Designing a Minibinder for a Pilus Assembly Protein

The target is a pilus assembly protein from an Alphaproteobacteria bacterium.

Target sequence: MIRKLVPLNRFGKDASGLSAMEFALILPAMVMTFFGIGELSTWLQASSRMTTVASSIADLVAQDTAIDDTEMNNIMGCARAILEPFNPANGWVRVSSIVADASGDTTVAWSDALNTSPRAEGSAISVPAGTVTPGMSVIFTEVSYTYTSTYGMFLTSGATTTDEFYAKPRRSVSVDRL

Starting binder sequence: IRRFRERRRRKRRNRKKIRKIIIKILRILIRLLRRFLRRMERRGGPDSAFYRFARAFLRLLQAMKQQQEQDELLEQLD

The predicted pose of the binder on its target:
Amino acid sequence: MIRKLVPLNRFGKDASGLSAMEFALILPAMVMTFFGIGELSTWLQASSRMTTVASSIADLVAQDTAIDDTEMNNIMGCARAILEPFNPANGWVRVSSIVADASGDTTVAWSDALNTSPRAEGSAISVPAGTVTPGMSVIFTEVSYTYTSTYGMFLTSGATTTDEFYAKPRRSVSVDRL
Amino acid sequence: IRRFRERRRRKRRNRKKIRKIIIKILRILIRLLRRFLRRMERRGGPDSAFYRFARAFLRLLQAMKQQQEQDELLEQLD
Repeated sequence: MIRKLVPLNRFGKDASGLSAMEFALILPAMVMTFFGIGELSTWLQASSRMTTVASSIADLVAQDTAIDDTEMNNIMGCARAILEPFNPANGWVRVSSIVADASGDTTVAWSDALNTSPRAEGSAISVPAGTVTPGMSVIFTEVSYTYTSTYGMFLTSGATTTDEFYAKPRRSVSVDRL
Repeated sequence: IRRFRERRRRKRRNRKKIRKIIIKILRILIRLLRRFLRRMERRGGPDSAFYRFARAFLRLLQAMKQQQEQDELLEQLD
């Protein structure tokens, strides 16, 4: 005899109640994790945009032999456009031409900035070794952005990301500022 | 220039690592939520407000994961 395929009187009677209770304990953690990932993803996006602003601005300036106020305003407008939808008031951009003399000493030839102070003309500046050849110049772009928490749940206000980029002038020894 | 390029490469690698972790966490959350929804469907709960909320949350997790995968692809092209 089969050991009787006795229908077990235990028709799945307990599982649905335990499943709902188990999920109710897990759901708040999943929601908190979702918002945490959202904040972290926003931080990653802003960091990537700072990289793009730094390189794009440096490249735009490096393509000219000279830049007047109108062109500089247009270039800063591009920086704002790359930041969308982030608020540009929460960040700054600084573009400087750095020249090296015959001894390799580096100074600021000119500097322009959005939302911060430009570097002083003629001031000494330290650049990484090999960045500029004696007698030549480099365009140095610095960017910074401070996040505002979108959800307010993790209180990440004041998180700042920065980047920088060096670009050689493409058509001249240096880019003049008119 | 060598030290500057190394620092930029490290920053990019860190962003890529964090994004991969995010995608893994989202995959786990989506899997867990799908298992729960299937249990509710089999036990006759698909009309409940709780089921509808859980299903909407699944869609949000899926959309976020898809966005992270797109951002990962774009960052690899840099």

All structures and effects on binding described here are computed predictions, not measurements.

Round 1. When Phe4 to Gln and Asp71 to Phe are introduced, the predicted complex is tighter than with the starting binder. In the binder's first helix, Gln4 keeps its predecessor's contacts with target Phe165 and Tyr166, leaves Glu164, and hydrogen-bonds to the Tyr166 backbone. In the second helix, Phe71 rests against target Gln45, where Asp had no lasting partner. Binder Arg7 and Lys11 also gain salt bridges to target Asp163. Either swap could be responsible, and both carry forward in the new incumbent.

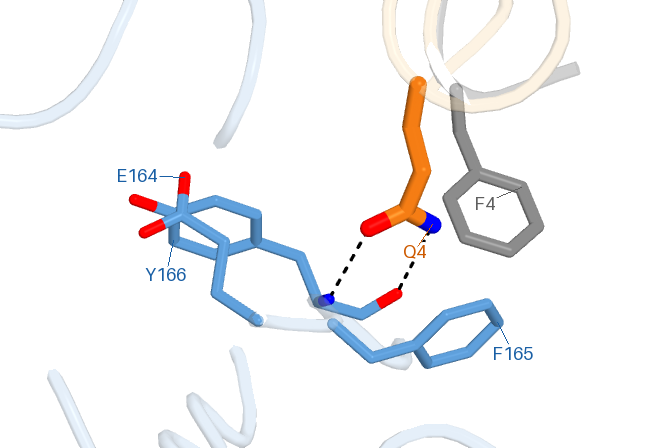
Phe4 to Gln beside target Glu164, Phe165 and Tyr166, with the old binder laid onto the new pose, the old side chain gray, the new one orange and target residues blue. Only one of the repeated predictions is pictured each time, with dashes for its possible hydrogen bonds; the text follows the consensus of the predictions, so the two can differ.

Round 2. Arg7 to Lys, Phe36 to Lys, Arg43 to Phe and Phe57 to Tyr may leave the binder less potent than the incumbent, by prediction. Lys7 loses the salt bridge to target Asp163, Lys36 trades target Phe23 for a salt bridge with Glu22, and Phe43 finds no partner. In the second helix, Tyr57 hydrogen-bonds to the target's Met30 backbone but leaves Leu27. Its hydroxyl may suit this greasy patch poorly.

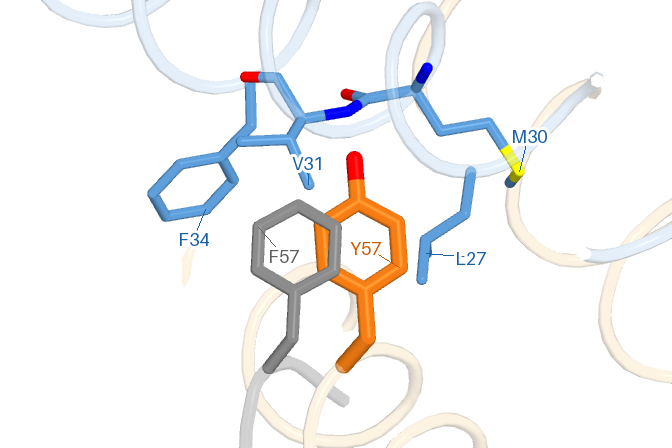
Phe57 to Tyr among target Leu27, Met30, Val31 and Phe34.

Round 3. With Lys11 to Arg and Arg43 to Leu included, the binder is expected to track the incumbent closely. Both sit in the first helix. Arg11 retains the positive charge and the salt bridge to target Asp163, adding a bond to the Thr162 backbone. Leu43 settles against target Ala15 and Ser16, where Arg made only glancing contact. Neither swap is kept.

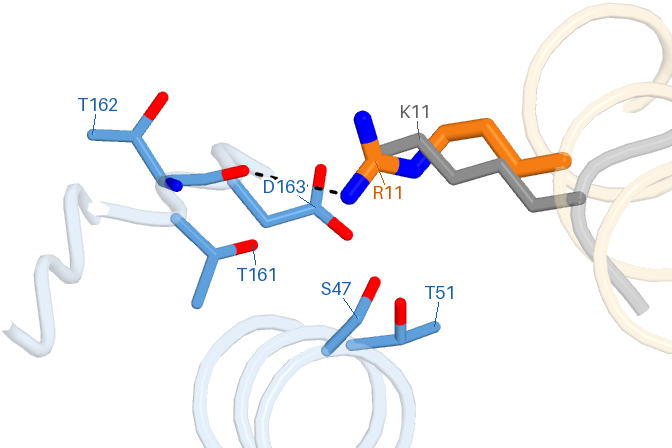
Lys11 to Arg near target Ser47, Thr51, Thr162 and Asp163.

Round 4. When Arg15 to Ile and Ile22 to Phe are introduced, the predicted complex is far weaker. No reliable arrangement emerges, so only the old contacts offer clues. In the first helix, Arg15 hydrogen-bonds to target Ser47 and lies along Leu44 and Ser48, while Ile22 meets target Ile37 and Leu40. Isoleucine cannot make that hydrogen bond, and a phenyl ring may crowd position 22.

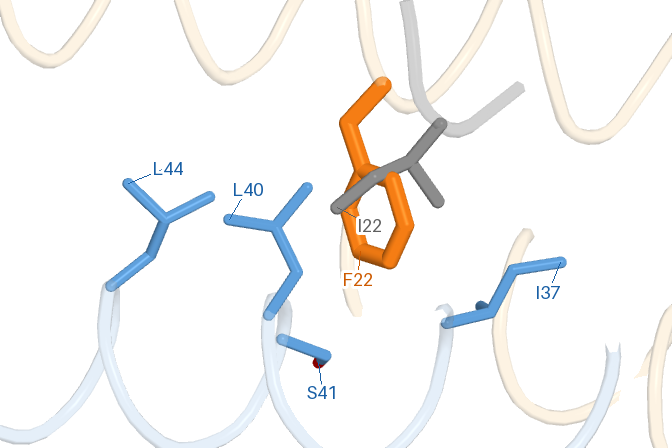
Ile22 to Phe with target Ile37, Leu40, Ser41 and Leu44.

Round 5. Arg3 to Leu, Leu26 to Tyr, Phe57 to Tyr and Leu61 to Val are predicted to render the binder much less potent. Leu3 still only grazes target Ala129, and Tyr26 keeps target Ile37. The second helix loses more: Tyr57 bonds to the target's Met30 backbone but gives up Leu27 and Val31, and the shorter Val61 no longer reaches target Phe34. Thinner hydrophobic packing may explain the drop.

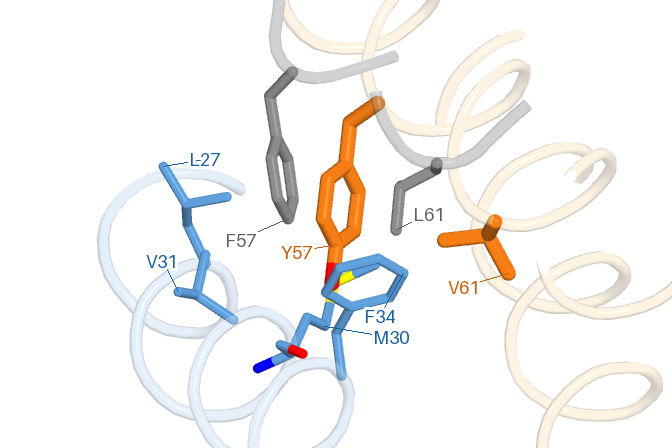
Phe57 to Tyr and Leu61 to Val with target Leu27, Met30, Val31 and Phe34.

Round 6. As long as Gln4 to Ile and Phe71 to Tyr are included, predicted binding stays level with the incumbent's. Ile4 loses the backbone hydrogen bond and lies against target Pro128 and Tyr166. Tyr71 stays on target Gln45 and adds a hydrogen bond to it. The changes may offset each other or simply matter little, and the incumbent stays.

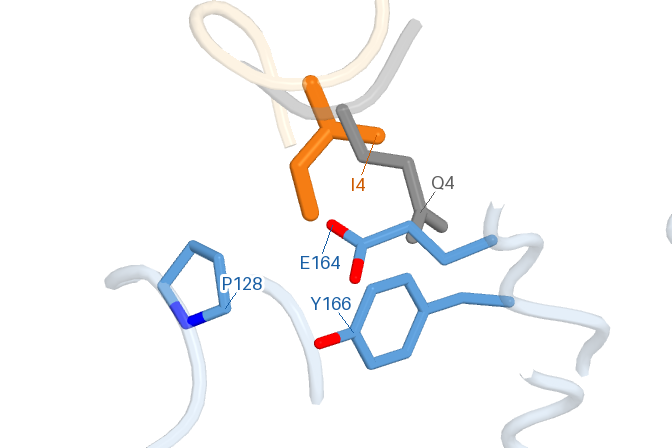
Gln4 to Ile near target Pro128, Glu164 and Tyr166, with the old binder laid onto the new pose.

Round 7. When Arg15 to Leu, Phe36 to Gln, Arg43 to Glu and Phe57 to Tyr are introduced, the modelled complex is weaker. Gln36 and Glu43 both hydrogen-bond to target Ser19. However, Leu15 forfeits the bond to target Ser47 and scarcely reaches Leu44, while Tyr57 again loses target Leu27. New polar contacts at the edge apparently fail to repay these central losses.

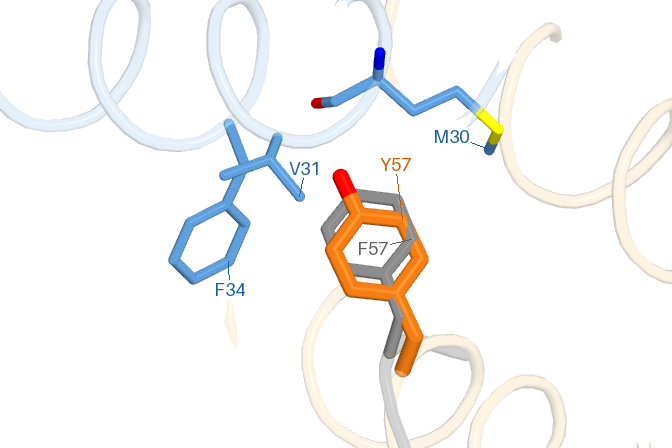
Phe57 to Tyr beside target Met30, Val31 and Phe34, with the old binder laid onto the new pose.

Round 8. Ile22 to Val, Leu32 to Pro, Phe53 to His and Leu61 to His may make the binder far less potent, according to the prediction. The complex cannot be modelled with confidence. Valine shortens the side chain facing target Ile37 and Leu40, and polar histidines replace the hydrophobic partners of target Leu27 and Phe34. Proline could also kink the first helix. The causes cannot be separated.

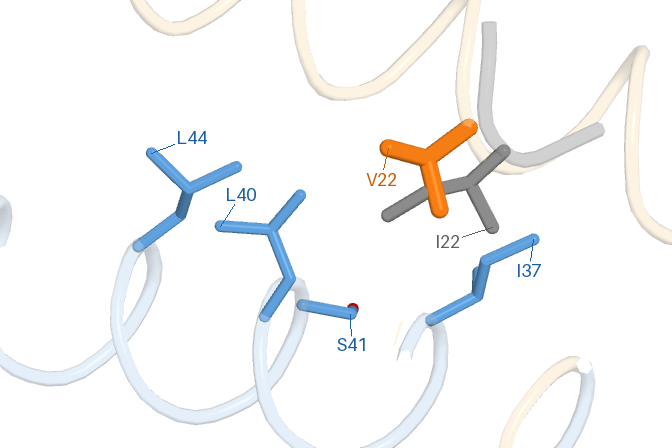
Ile22 to Val with target Ile37, Leu40, Ser41 and Leu44.

Round 9. Carrying Leu32 to Val, Phe36 to Met, Met64 to Phe and Phe71 to Tyr, the binder is expected to match the incumbent. Val32 picks up target Met30, while Met36 and Tyr71 preserve the contacts with target Phe23 and Gln45. In the second helix, Phe64 keeps target Phe34 and Ile37 and also reaches Gly38, whose lack of a side chain probably leaves room for the ring. None is retained.

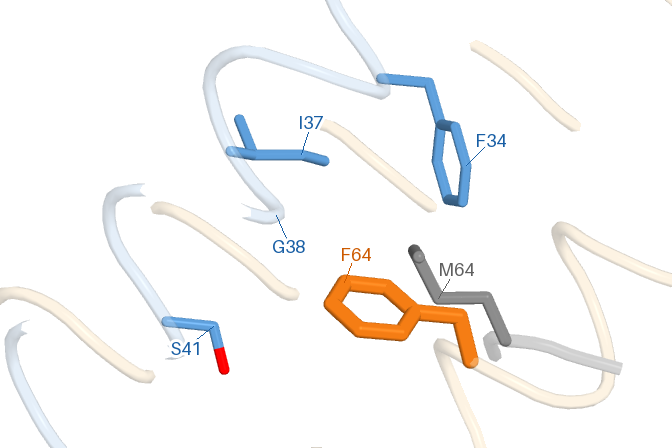
Met64 to Phe with target Phe34, Ile37, Gly38 and Ser41.

Round 10. When Arg19 to Glu and Phe57 to Met are introduced, the predicted complex is much weaker. In the first helix, Glu19 loses the hydrogen bond to target Ser41 and most of its hold on Leu44. Met57 touches only target Phe34, whereas the ring also covered Leu27, Met30 and Val31. Hydrophobicity alone may be insufficient here, although Glu19 could account for the loss too.

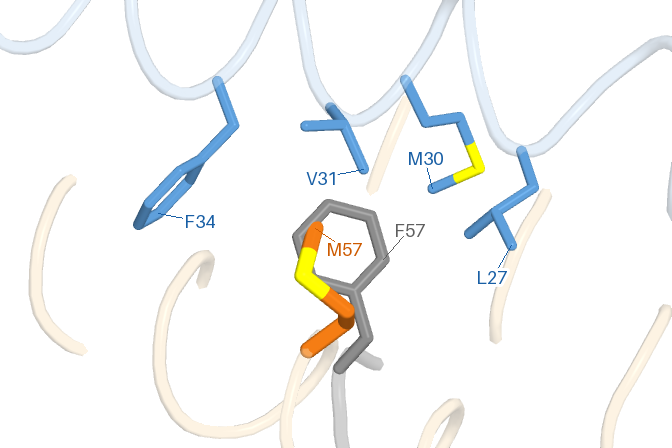
Phe57 to Met among target Leu27, Met30, Val31 and Phe34.

Round 11. Lys11 to Asn, Ile22 to Val, Phe53 to Met and Met64 to Val are predicted to reduce potency sharply. No trustworthy binding geometry results. Asn11 lacks the charge that paired with target Asp163, and the other swaps shrink the side chains that met target Leu27, Phe34, Ile37 and Leu40. Together they plausibly loosen both helices' grip.

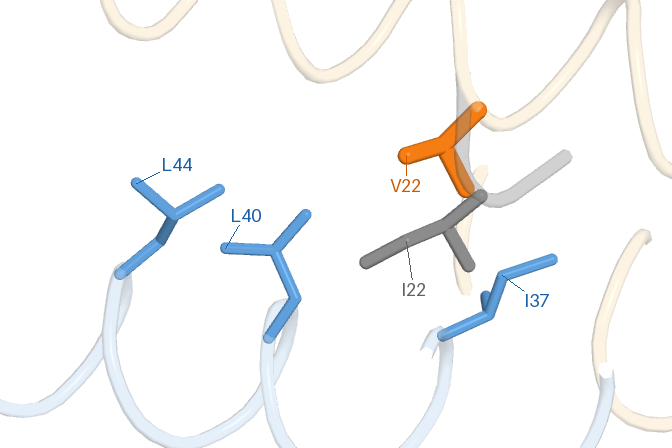
Ile22 to Val with target Ile37, Leu40 and Leu44.

Round 12. As long as Arg7 to Gln and Leu61 to Ser are included, the binder is predicted to keep pace with the incumbent. Gln7 drops the salt bridge to target Asp163 and the bond to the Glu164 backbone, and Ser61 merely brushes target Phe34. These contacts seem dispensable, which argues against blaming positions 7 and 61 alone for earlier losses. The incumbent stands.

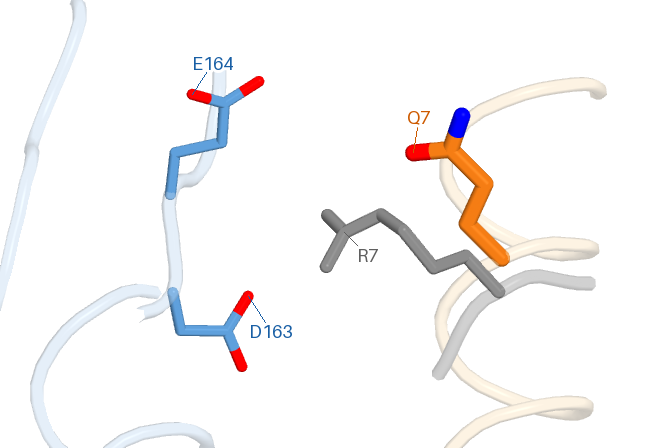
Arg7 to Gln near target Asp163 and Glu164.

Round 13. When Arg3 to His, Ile22 to Leu, Leu29 to Phe and Leu32 to Ile are introduced, the predicted complex is tighter. All lie in the first helix. His3 leans on target Pro128, where Arg only grazed Ala129, and Ile32 lightly touches target Phe23. Leu22 keeps target Ile37 and Leu40, and Phe29 keeps target Met30 and Thr33. These largely unchanged contacts do not explain the gain, though a closer fit is possible. All four swaps enter the new incumbent.

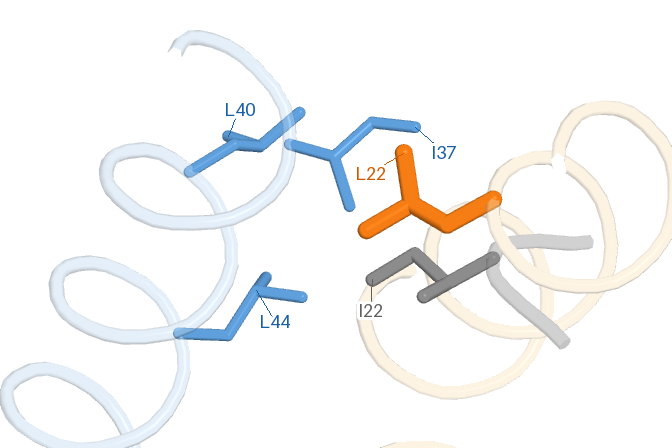
Ile22 to Leu with target Ile37, Leu40 and Leu44.

Round 14. Arg15 to Lys, Gln68 to Lys, Phe71 to Met and Glu75 to Val may render the binder less potent than the new incumbent, as modelled. Lys15 preserves the bond to target Ser47 but leaves Ser48. Along the second helix, Lys68 touches target Ser41 without the former hydrogen bond, Met71 loses target Gln45, and Val75 gives up a faint contact with target Ser48. Detachment of this helix end may contribute.

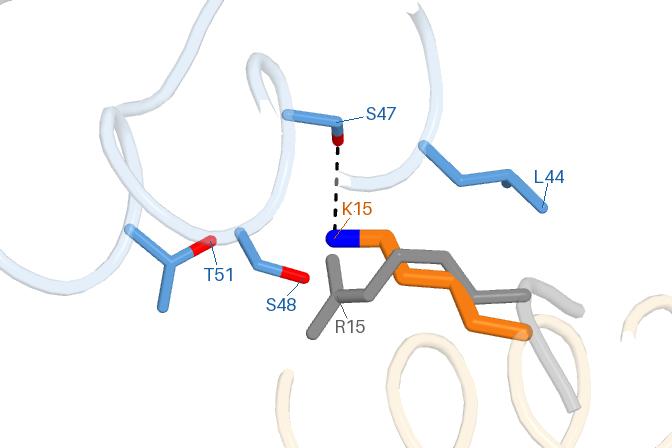
Arg15 to Lys with target Leu44, Ser47, Ser48 and Thr51.

Round 15. With Gln4 to Val, Arg19 to Trp, Arg43 to Gln and Phe57 to Tyr included, the binder is expected to underperform the incumbent. Val4 and Trp19 keep their packing but lose hydrogen bonds to target Tyr166 and Ser41, respectively. Gln43 bonds to the target's Ser16 backbone. Tyr57 bonds to the backbone of target Met30 and Val31 but leaves Phe34, again covering the patch less completely than Phe.

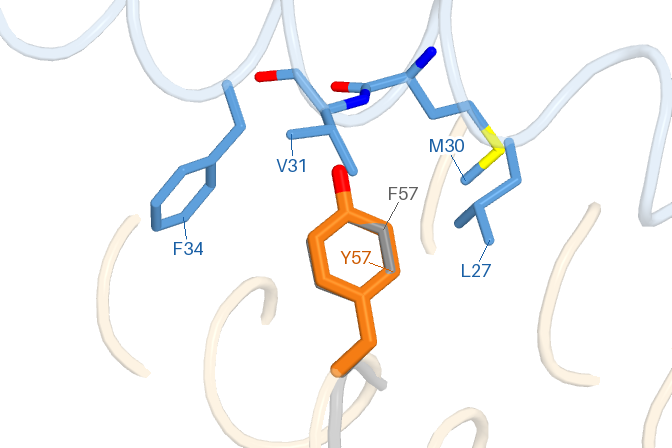
Phe57 to Tyr among target Leu27, Met30, Val31 and Phe34.

Round 16. When Ile1 to Val and Phe29 to Gln are introduced, predicted binding is essentially no different. Val1, at the binder's tip, stays marginal, skimming target Gly130 and Lys168. Gln29 keeps target Met30 and Thr33 and adds a bond to the Met30 backbone. Position 29 thus seems not to need a ring. Neither swap carries forward.

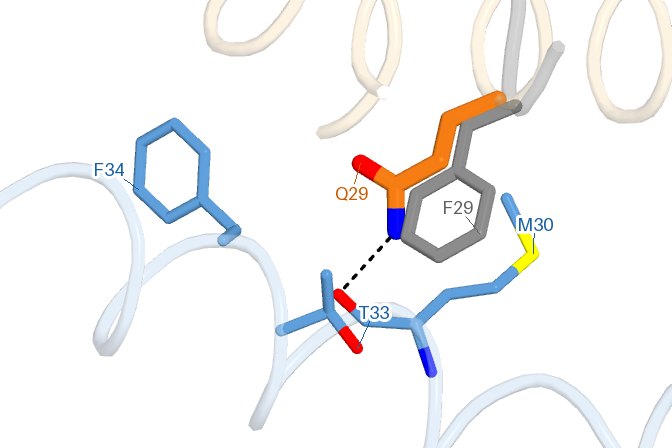
Phe29 to Gln with target Met30, Thr33 and Phe34.

Round 17. Phe36 to Arg and Leu37 to Ile are predicted to leave the binder about equally potent. Late in the first helix, Arg36 still lies against target Phe23 and adds a hydrogen bond to Ser19. Its long chain can presumably stand in for the ring. Position 37 stays clear of the target, and the incumbent is unchanged.

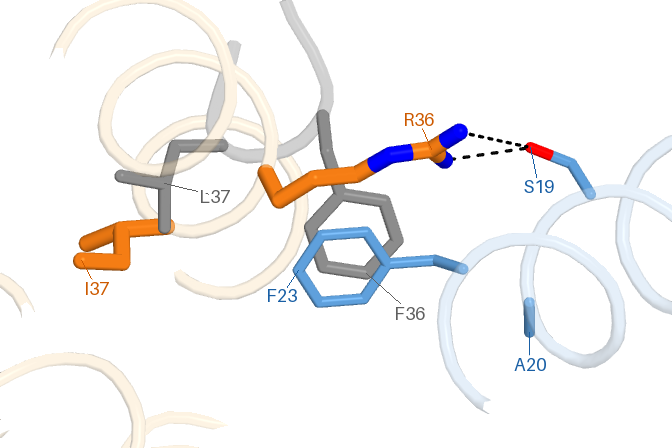
Phe36 to Arg and Leu37 to Ile, with target Ser19, Ala20 and Phe23.

Round 18. As long as Gln4 to Tyr, Arg15 to Asn, Arg43 to Leu and Leu60 to Ile are included, the binder is predicted to trail the incumbent. Tyr4 shifts its backbone bond from target Tyr166 to Glu164, and binder Arg7 loses its salt bridge. Leu43 meets target Ser16, and Ile60 keeps target Phe34. Asn15 retains the bond to target Ser47 but loses Ser48, suggesting that arginine's reach matters beyond that bond.

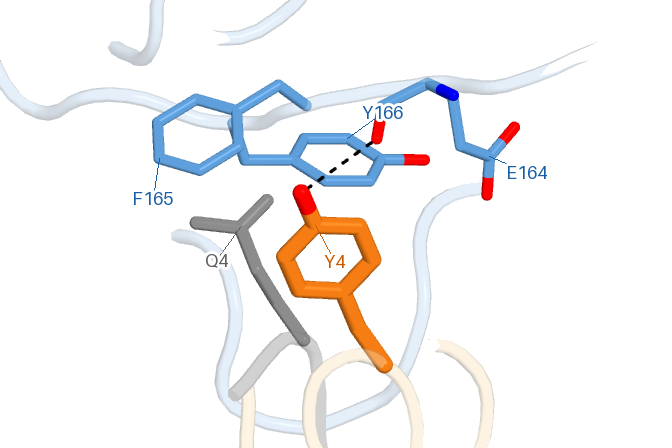
Gln4 to Tyr beside target Glu164, Phe165 and Tyr166.

The best design is the incumbent from round 13. It is predicted to outbind the start and carries Arg3 to His, Phe4 to Gln, Ile22 to Leu, Leu29 to Phe, Leu32 to Ile and Asp71 to Phe.

Final sequence: IRHQRERRRRKRRNRKKIRKILIKILRIFIRILRRFLRRMERRGGPDSAFYRFARAFLRLLQAMKQQQEQFELLEQLD

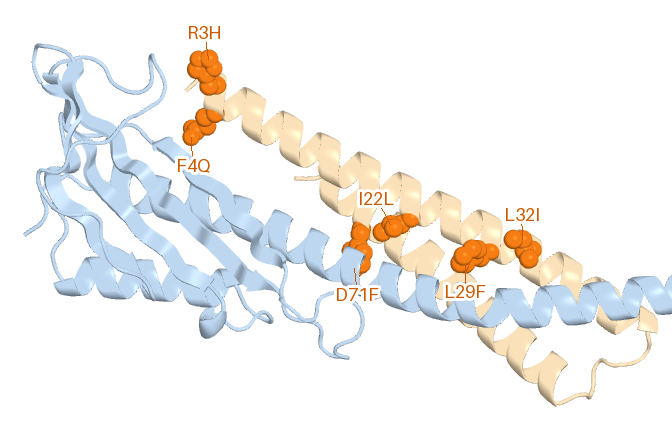
The whole final complex, with the target pale blue, the binder pale orange and side chains that differ from the start as orange spheres.

The predictions favor two helices covering the target's hydrophobic stretch from Phe23 to Leu44. They favor Phe at binder position 57, spanning target Leu27, Met30, Val31 and Phe34, and Leu or Ile at 22, against target Ile37 and Leu40. Large hydrophobic side chains at binder positions 53 and 64 support this core.

Where the target turns polar, the predictions favor binder Arg15 and Arg19, which combine long chains along target Leu44 with hydrogen bonds to Ser47 and Ser41. They also favor an aromatic ring at 71 against target Gln45, a positive charge at 11 for target Asp163, and Gln or Ile at 4 beside target Tyr166. Binder positions 7, 29, 36, 43 and 61 each tolerate at least one quite different side chain.

The swaps to avoid are Tyr or Met at 57, Val or Phe at 22, and replacements of Arg15 or Arg19. Every design containing one is predicted to bind less well, although each was tried only alongside other swaps.